Client: What surface of the target does this nanobody cover?

Consultant: It lies across a face of beta strands and neighbouring loops on a bacterial Ig domain-containing protein from Streptomyces. Every structure and binding change we discuss is computed by a model, and none is measured.

Client: Here is the target: MQITALHDEDGDPNTPQDGYYADTTVAANAQSSSVSYQVNKKKVKAGDILTVQDKVTLPKGVERAGTEVFLQTYWDSEYHVKTTTEDDGFFVLSVRVSREGDTFRLRTAPTDLYVAGTDQPLPITNTSLPRT

And the starting nanobody: QVQLQESGGGLVQAGGSLRLSCAASGTLDNIIMMGWYRQAPGKERELVAGIIEGFPPVYADSVKGRFTISRDNAKNTVYLQMNSLKPEDTAVYYCAVMRLGGGPYTHSTPYWGQGTQVTVSS

Modelled complex:
């Protein structure tokens, strides 16, 4: 299942396993990267559109265009939406929240072997989940 | 189906101004972004400015402070005010709209205008 914003290269929905983060290989001495983000809502319910945007920052001298950004909204990280960044690191991702959406994380996958991606929890609560 | 009608392009001297308009019609629910892209000869299409639901407008670094995007919701029209134009702003400018599908994990569907030429002479 792959949903991307304006930069979805093929536009077709995919099964949950396409574009999974697991293929990122990082050298042992990799430099850090970071992601800044803004969300349109911190409290969501089933059917709401959650939008996350801002920028990926890579070390100086590293090409910023084309970094993959993944938005996970379910405990099984194979279910996610993704996009690629603009030249300046900008991204926007949207997903319609499912009733089962219980995990909200933003992940990046830089293409440079010597640059580590990030895995950032998001401050989002799904009010459609049963209370514990 | 979203239909987009662009207008306002043309030839202008460096330092001049132009205002682009894009009127949207058709199915306009669940729009997450309306904006402008541009493509110069021999280059890839790049985002220039966008209005994303729930956020302040975004701009490419190369146009910040010179270009202003705005929207008239009553007319479903987005505008790009382009000031202090430079020869490097010469490109075909495309209006774009992104709509999100109805179910979870659905893809966004991009809709594009036919483009309007902006030429900035030195």
């Amino acid at each position: 299942m792959q949903i991307t914003a304006l930069h979805d290269e093929d536009g077709d929905p995919n099964t949950p396993q396409d574009g999974y983060y697991a293929d990122t290989t990082v050298a042992a001495n990799a430099q850090s990267s970071s992601v800044s983000y803004q969300v349109n809502k911190k409290k969501v319910k089933a059917g709401d559109i959650l939008t996350v945007q801002d920028k990926v920052t890579l070390p100086k001298g590293v090409e910023r265009a084309g970094t993959e950004v993944f938005l996970q909204t379910y405990w099984d990280s194979e279910y996610h939406v993704k996009t690629t960044t603009e030249d300046d690191g900008f991204f926007v991702l949207s997903v319609r929240v499912s009733r089962e959406g219980d995990t909200f994380r933003l992940r990046t996958a830089p293409t440079d072997l010597y640059v580590a991606g990030t895995d950032q929890p998001l401050p989002i609560t799904n009010t459609s989940l049963p209370r514990t | 189906q979203v239909q987009l009608q662009e207008s306002g392009g043309g030839l202008v001297q460096a330092g001049g101004s132009l205002r682009l308009s894009c009127a949207a019609s058709g199915t306009l629910d669940n729009i997450i972004m309306m904006g402008w892209y541009r493509q110069a000869p021999g280059k890839e299409r790049e985002l220039v400015a966008g209005i994303i639901e729930g956020f302040p407008p975004v701009y490419a670094d190369s146009v910040k402070g010179r270009f202003t995007i705005s929207r008239d919701n009553a007319k479903n029209t987005v505008y790009l005010q382009m000031n202090s134009l430079k020869p490097e702003d010469t490109a075909v400018y495309y209006c774009a709209v992104m709509r999100l599908g109805g179910g979870p994990y659905t893809h966004s569907t991009p809709y594009w205008g036919q483009g309007t030429q902006v030429t900035v002479s030195s």

I number each chain sequentially, without an antibody scheme. Where do they meet?

Consultant: The binder's framework L47 and CDR2 residues I52 and V58 gather around target F90, while binder F55 rests on target Q38, V39, N40, T51 and Q53. CDR3 runs along target V95, R96 and S98. Each trial modifies the best design so far, called the parent, and every replacement is in the binder.

Client: What happens with F55->Y/V58->M/Y105->Q?

Consultant: The modelled interface deteriorates sharply. The replacements add a hydroxyl to the packed F55 ring, lengthen the side chain against target F90, and remove a CDR3 tyrosine that hydrogen-bonds to target T73 and leans on target V95. The variant cannot be placed reliably, and no single replacement can be blamed.

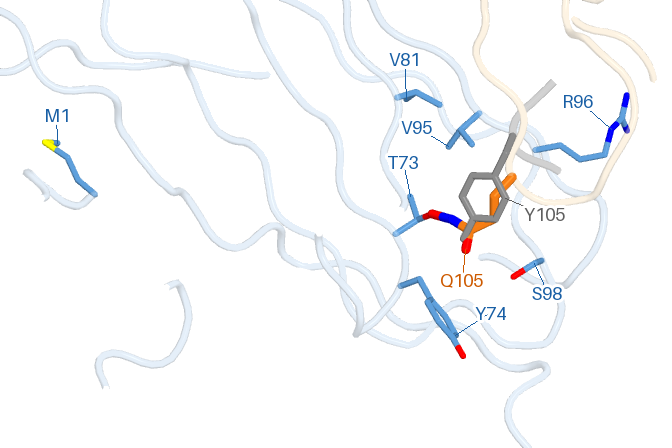
Binder Y105->Q near target T73 and V95, with the old side chain gray, the new one orange and target residues blue. In every panel, a dashed line is a polar contact in that particular model; a bond that most other predictions lack is treated as absent in the text.

Client: And N30->S/L100->Y?

Consultant: This is expected to be a much weaker binder. N30 in CDR1 only grazes target I49 and R96, whereas L100 in CDR3 sits against target I49, V95 and R96. A rigid ring may fit poorly there, but the new contacts are uncertain and the replacements come together.

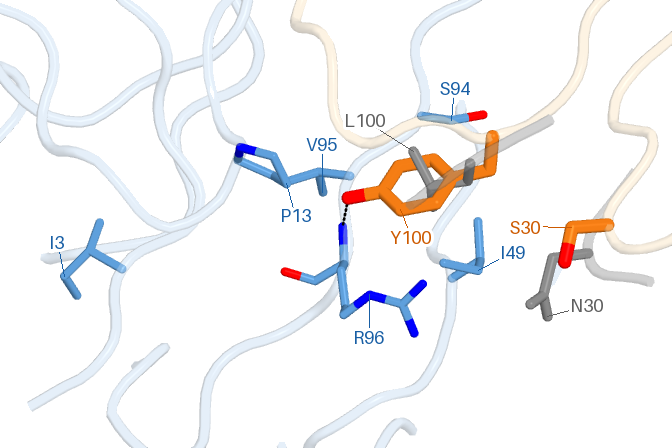
Binder N30->S/L100->Y with target I49, V95 and R96.

Client: What about L100->R alone?

Consultant: It is predicted to weaken binding. Leucine's nonpolar packing gives way to a positive side chain near target R96, so repulsion is plausible in this parent, though there is no dependable pose to confirm it.

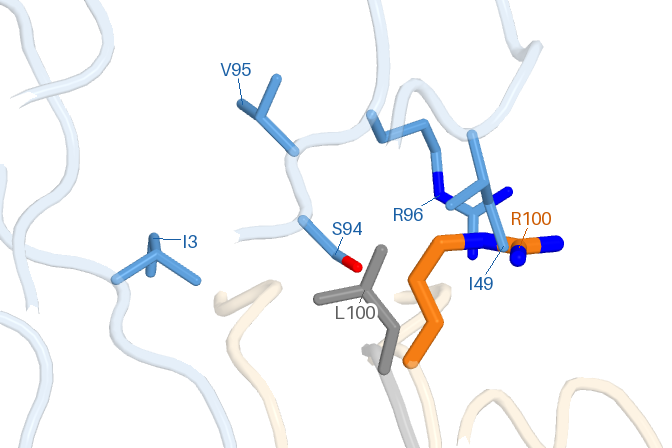
Binder L100->R laid onto the parent's pose, beside target I49, S94, V95 and R96.

Client: How does I52->L fare?

Consultant: The modelled interaction gets weaker. Binder I52 touches target F90 and V92, and the leucine variant has no trustworthy placement. The two side chains share size and hydrophobicity but branch differently, which suggests that shape matters on this patch.

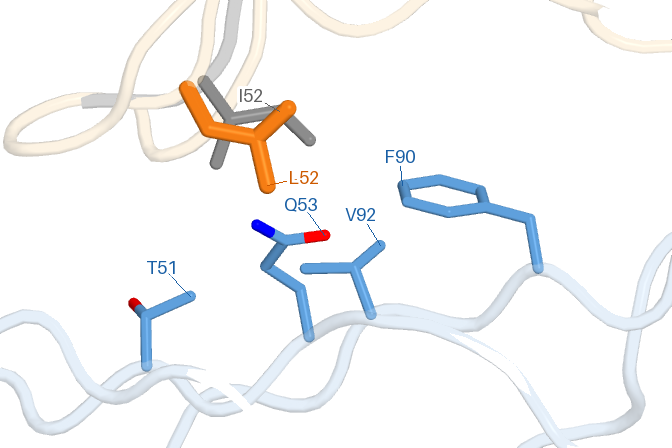
Binder I52->L beside target F90 and V92.

Client: What does V97->L/G101->N do?

Consultant: It is expected to reduce affinity. In CDR3, position 97 has no steady target contact either way, and N101 keeps glycine's backbone hydrogen bond to target R96. Nearby, binder G102 and Y105 lose their hydrogen bonds to target R96 and T73, and binder P104 leaves target S98, although binder T106 gains packing on target V95. The loop seems to rearrange at a net cost.

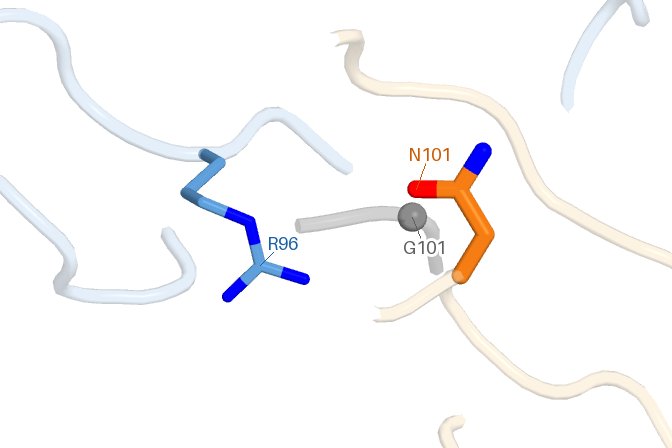
Binder G101->N beside target R96.

Client: And the trial with F55->Y/Y105->K?

Consultant: It is predicted to weaken binding greatly. Tyrosine brings a hydroxyl to the patch around target V39 and T51, while lysine puts a flexible, charged chain where a ring meets target T73 and V95. Either could be costly, and without a credible pose I cannot separate them.

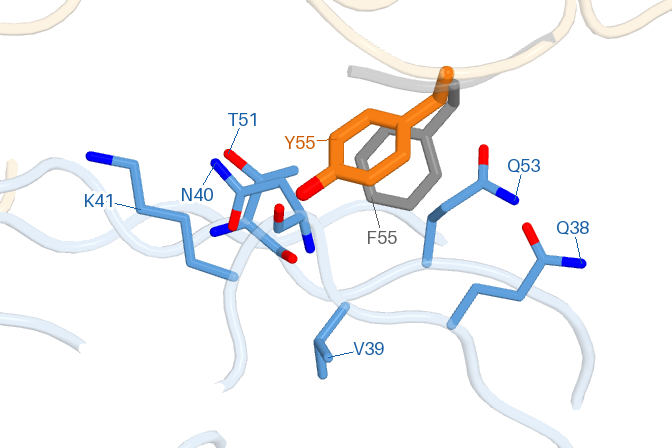
Binder F55->Y laid onto the parent's pose, with target Q38, V39, N40, T51 and Q53.

Client: What about G102->T?

Consultant: Predicted binding is essentially unchanged, so the parent stays. This CDR3 glycine's backbone hydrogen bond to target R96 becomes a glancing touch, and binder L100 loses its packing on target V95. That hydrogen bond appears dispensable.

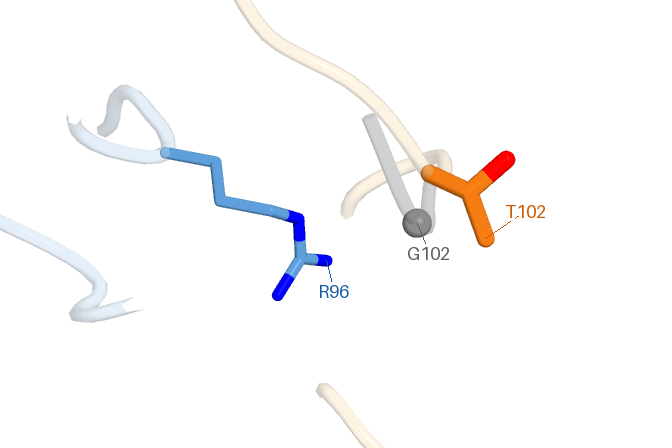
Binder G102->T beside target R96.

Client: How does I32->L/P104->G/H107->V turn out?

Consultant: The modelled interaction gets much weaker. In the parent, CDR1's I32 rests on target S94, while CDR3's P104 meets target S98 and its H107 brushes target Q2, I3 and D8. Exchanging proline for glycine could loosen the loop, but the variant's position is unresolved and any of the replacements may contribute.

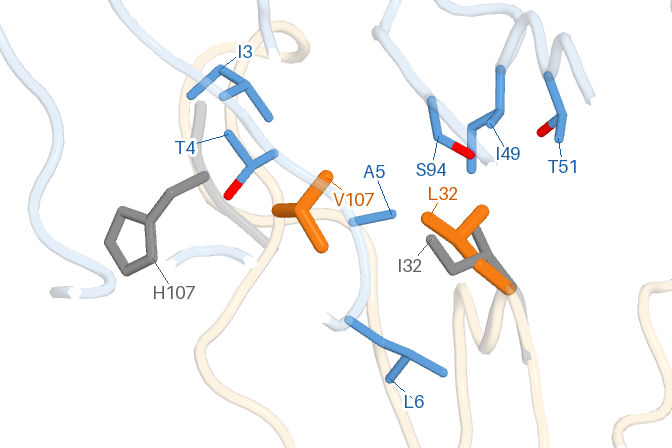
Binder I32->L/H107->V laid onto the parent's pose, near target I3, I49 and S94.

Client: And G54->L/L100->T/Y105->W?

Consultant: A large loss of affinity is expected. G54 in CDR2, which just reaches target N40, gains a greasy side chain. Binder L100 becomes smaller and more polar beside target I49 and V95, and binder Y105 loses the hydroxyl available to target T73. No reliable arrangement emerges to show which matters most.

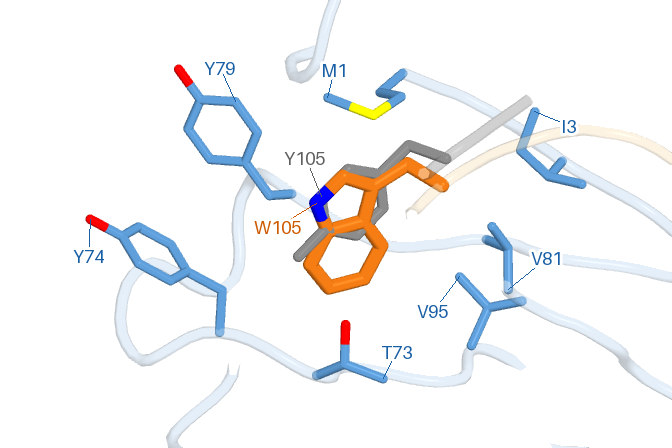
Binder Y105->W laid onto the parent's pose, near target T73, Y74, Y79 and V95.

Client: What comes of I32->P?

Consultant: The modelled interface deteriorates. Proline still lies against target S94, while binder Y105 trades packing on target V95 for a hydrogen bond to target S98. Those contacts do not clearly explain the result, though proline may constrain CDR1 unfavorably.

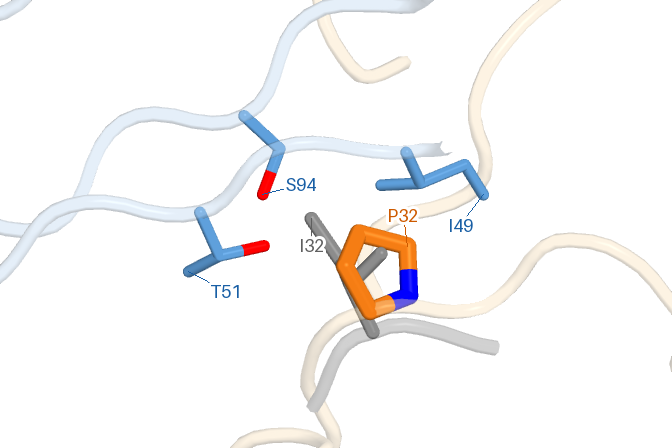
Binder I32->P with target I49, T51 and S94.

Client: What about G54->E/L100->W/S108->N?

Consultant: It is expected to be a far weaker binder. Binder G54 and S108 only skim target N40 and I3, respectively, whereas L100 is well packed. As with tyrosine earlier, a bulky ring at 100 may be awkward, but neither ring is tested alone and this variant has no convincing pose.

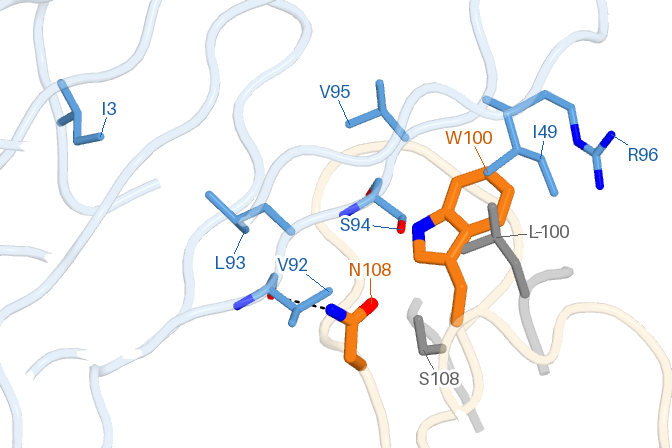
Binder L100->W/S108->N with target I3, I49, V95 and R96.

Client: And Y59->W/G102->P/Y105->N?

Consultant: The modelled interaction holds about level, and the starting design remains the parent. Position 59 in CDR2 goes from no steady contact to brushing target D88, and P102 loses glycine's hydrogen bond to target R96. Binder N105 keeps tyrosine's contacts with target T73 and V95 and adds a backbone-to-backbone hydrogen bond with target R96, perhaps compensating. In this combination, position 105 does not need a ring.

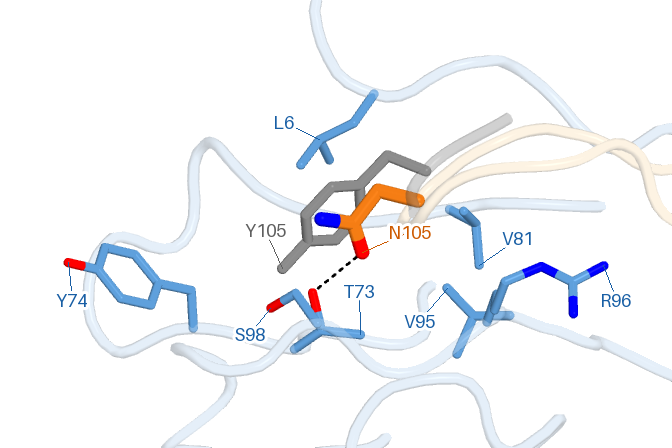
Binder Y105->N with target T73, V95 and R96.

Client: What does G54->D do?

Consultant: The modelled interface improves, and this becomes the parent. Where glycine hardly reaches target N40, aspartate packs against it and forms a hydrogen bond, a natural pairing of carboxylate and amide. The pose shifts and binder Y105 loses its packing on target V95, apparently an affordable cost.

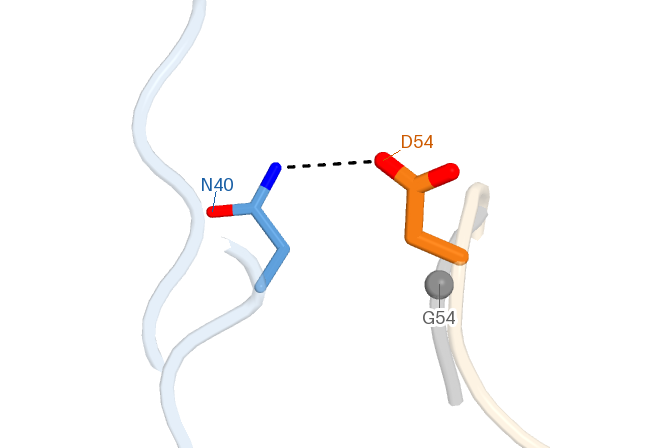
Binder G54->D beside target N40.

Client: On that parent, how does I31->V/H107->N fare?

Consultant: It is predicted to strengthen binding, so both replacements carry forward. Position 31 in CDR1 has no steady contact before or after. Binder H107 has none in this parent either, but N107 packs against target V81 and hydrogen-bonds to the backbone of target K82, a role that suits a small amide. Binder L100 also gains packing on target R96. N107 is the likelier contributor, though the trial does not isolate it.

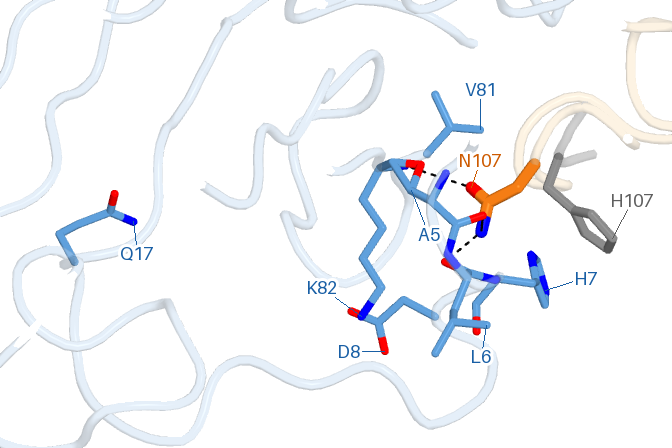
Binder H107->N near target V81 and K82.

Client: And M34->T/L100->R/P110->K?

Consultant: The combination is expected to enhance affinity and becomes the parent. Position 34 in CDR1 makes no steady contact either way. In CDR3, K110 forms a salt bridge with target E86, where proline has no lasting contact. R100 keeps leucine's packing on target I49, S94 and V95 and adds a hydrogen bond to S94, although packing on target R96 gives way to a close approach of like charges.

The pose shifts too. Binder I32 and M33 gain packing on target V92 and F90, respectively, and binder Y37 hydrogen-bonds to target E86 in place of binder L47. Binder I52 leaves target V92, and binder D61 is no longer near the like-charged target D88. Since L100->R alone weakens predicted binding in the starting design, its effect may depend on the surrounding replacements, or they may outweigh its cost.

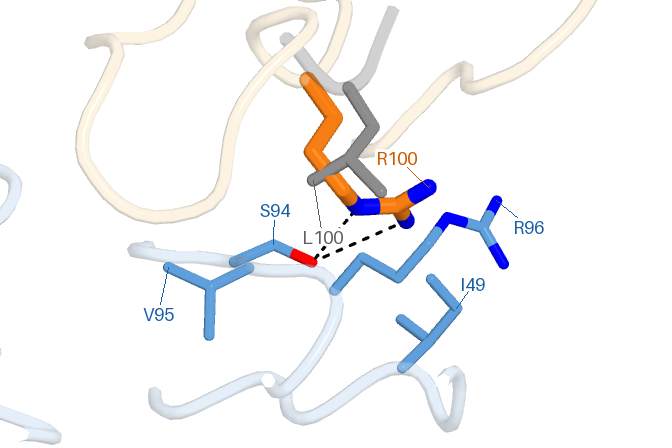
Binder L100->R with target I49, S94, V95 and R96.

Client: What about G102->R?

Consultant: Expected affinity stays about the same, and the parent is kept. Binder G102 has no steady target contact in this parent, and arginine finds none either.

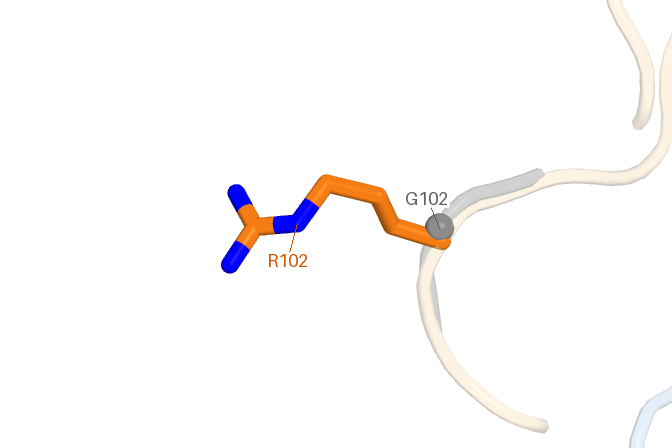
Binder G102->R, with no target residue close enough to be drawn.

Client: Which design is best overall?

Consultant: The one carrying I31->V/M34->T/G54->D/L100->R/H107->N/P110->K. Its interface is confidently predicted, and it is expected to be a much stronger binder than the start. Its sequence is: QVQLQESGGGLVQAGGSLRLSCAASGTLDNVIMTGWYRQAPGKERELVAGIIEDFPPVYADSVKGRFTISRDNAKNTVYLQMNSLKPEDTAVYYCAVMRRGGGPYTNSTKYWGQGTQVTVSS

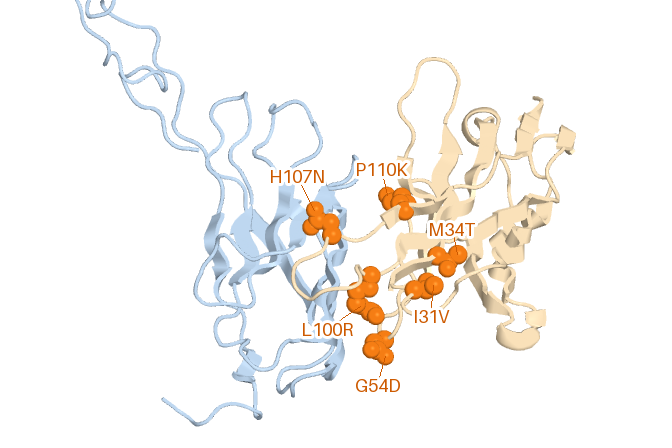
The whole final complex, with the target pale blue, the binder pale orange and side chains that differ from the start as orange spheres.

Client: So what does this target want from a binder?

Consultant: The predictions favor a hydrophobic centre, with binder M33, L47, I52 and V58 on target F90, and binder I32 and M98 on target V92. Aromatic rings extend it, binder F55 around target V39 and T51, and binder Y105 against target Y74, Y79 and H80, although asparagine at 105 is tolerated in one earlier combination.

Around that centre they favor well-matched polar groups: aspartate at 54 for target N40, a small amide at 107 for the backbone of target K82, and lysine at 110 with tyrosine at 37 for target E86. Only the aspartate's benefit is isolated. Position 100 suits leucine or, in the final setting, arginine, while 102 tolerates varied side chains without gain.

They disfavor leucine at 52 and proline at 32. Aromatic rings at 100 and tyrosine at 55 also look worth avoiding, though that evidence comes only from combined replacements.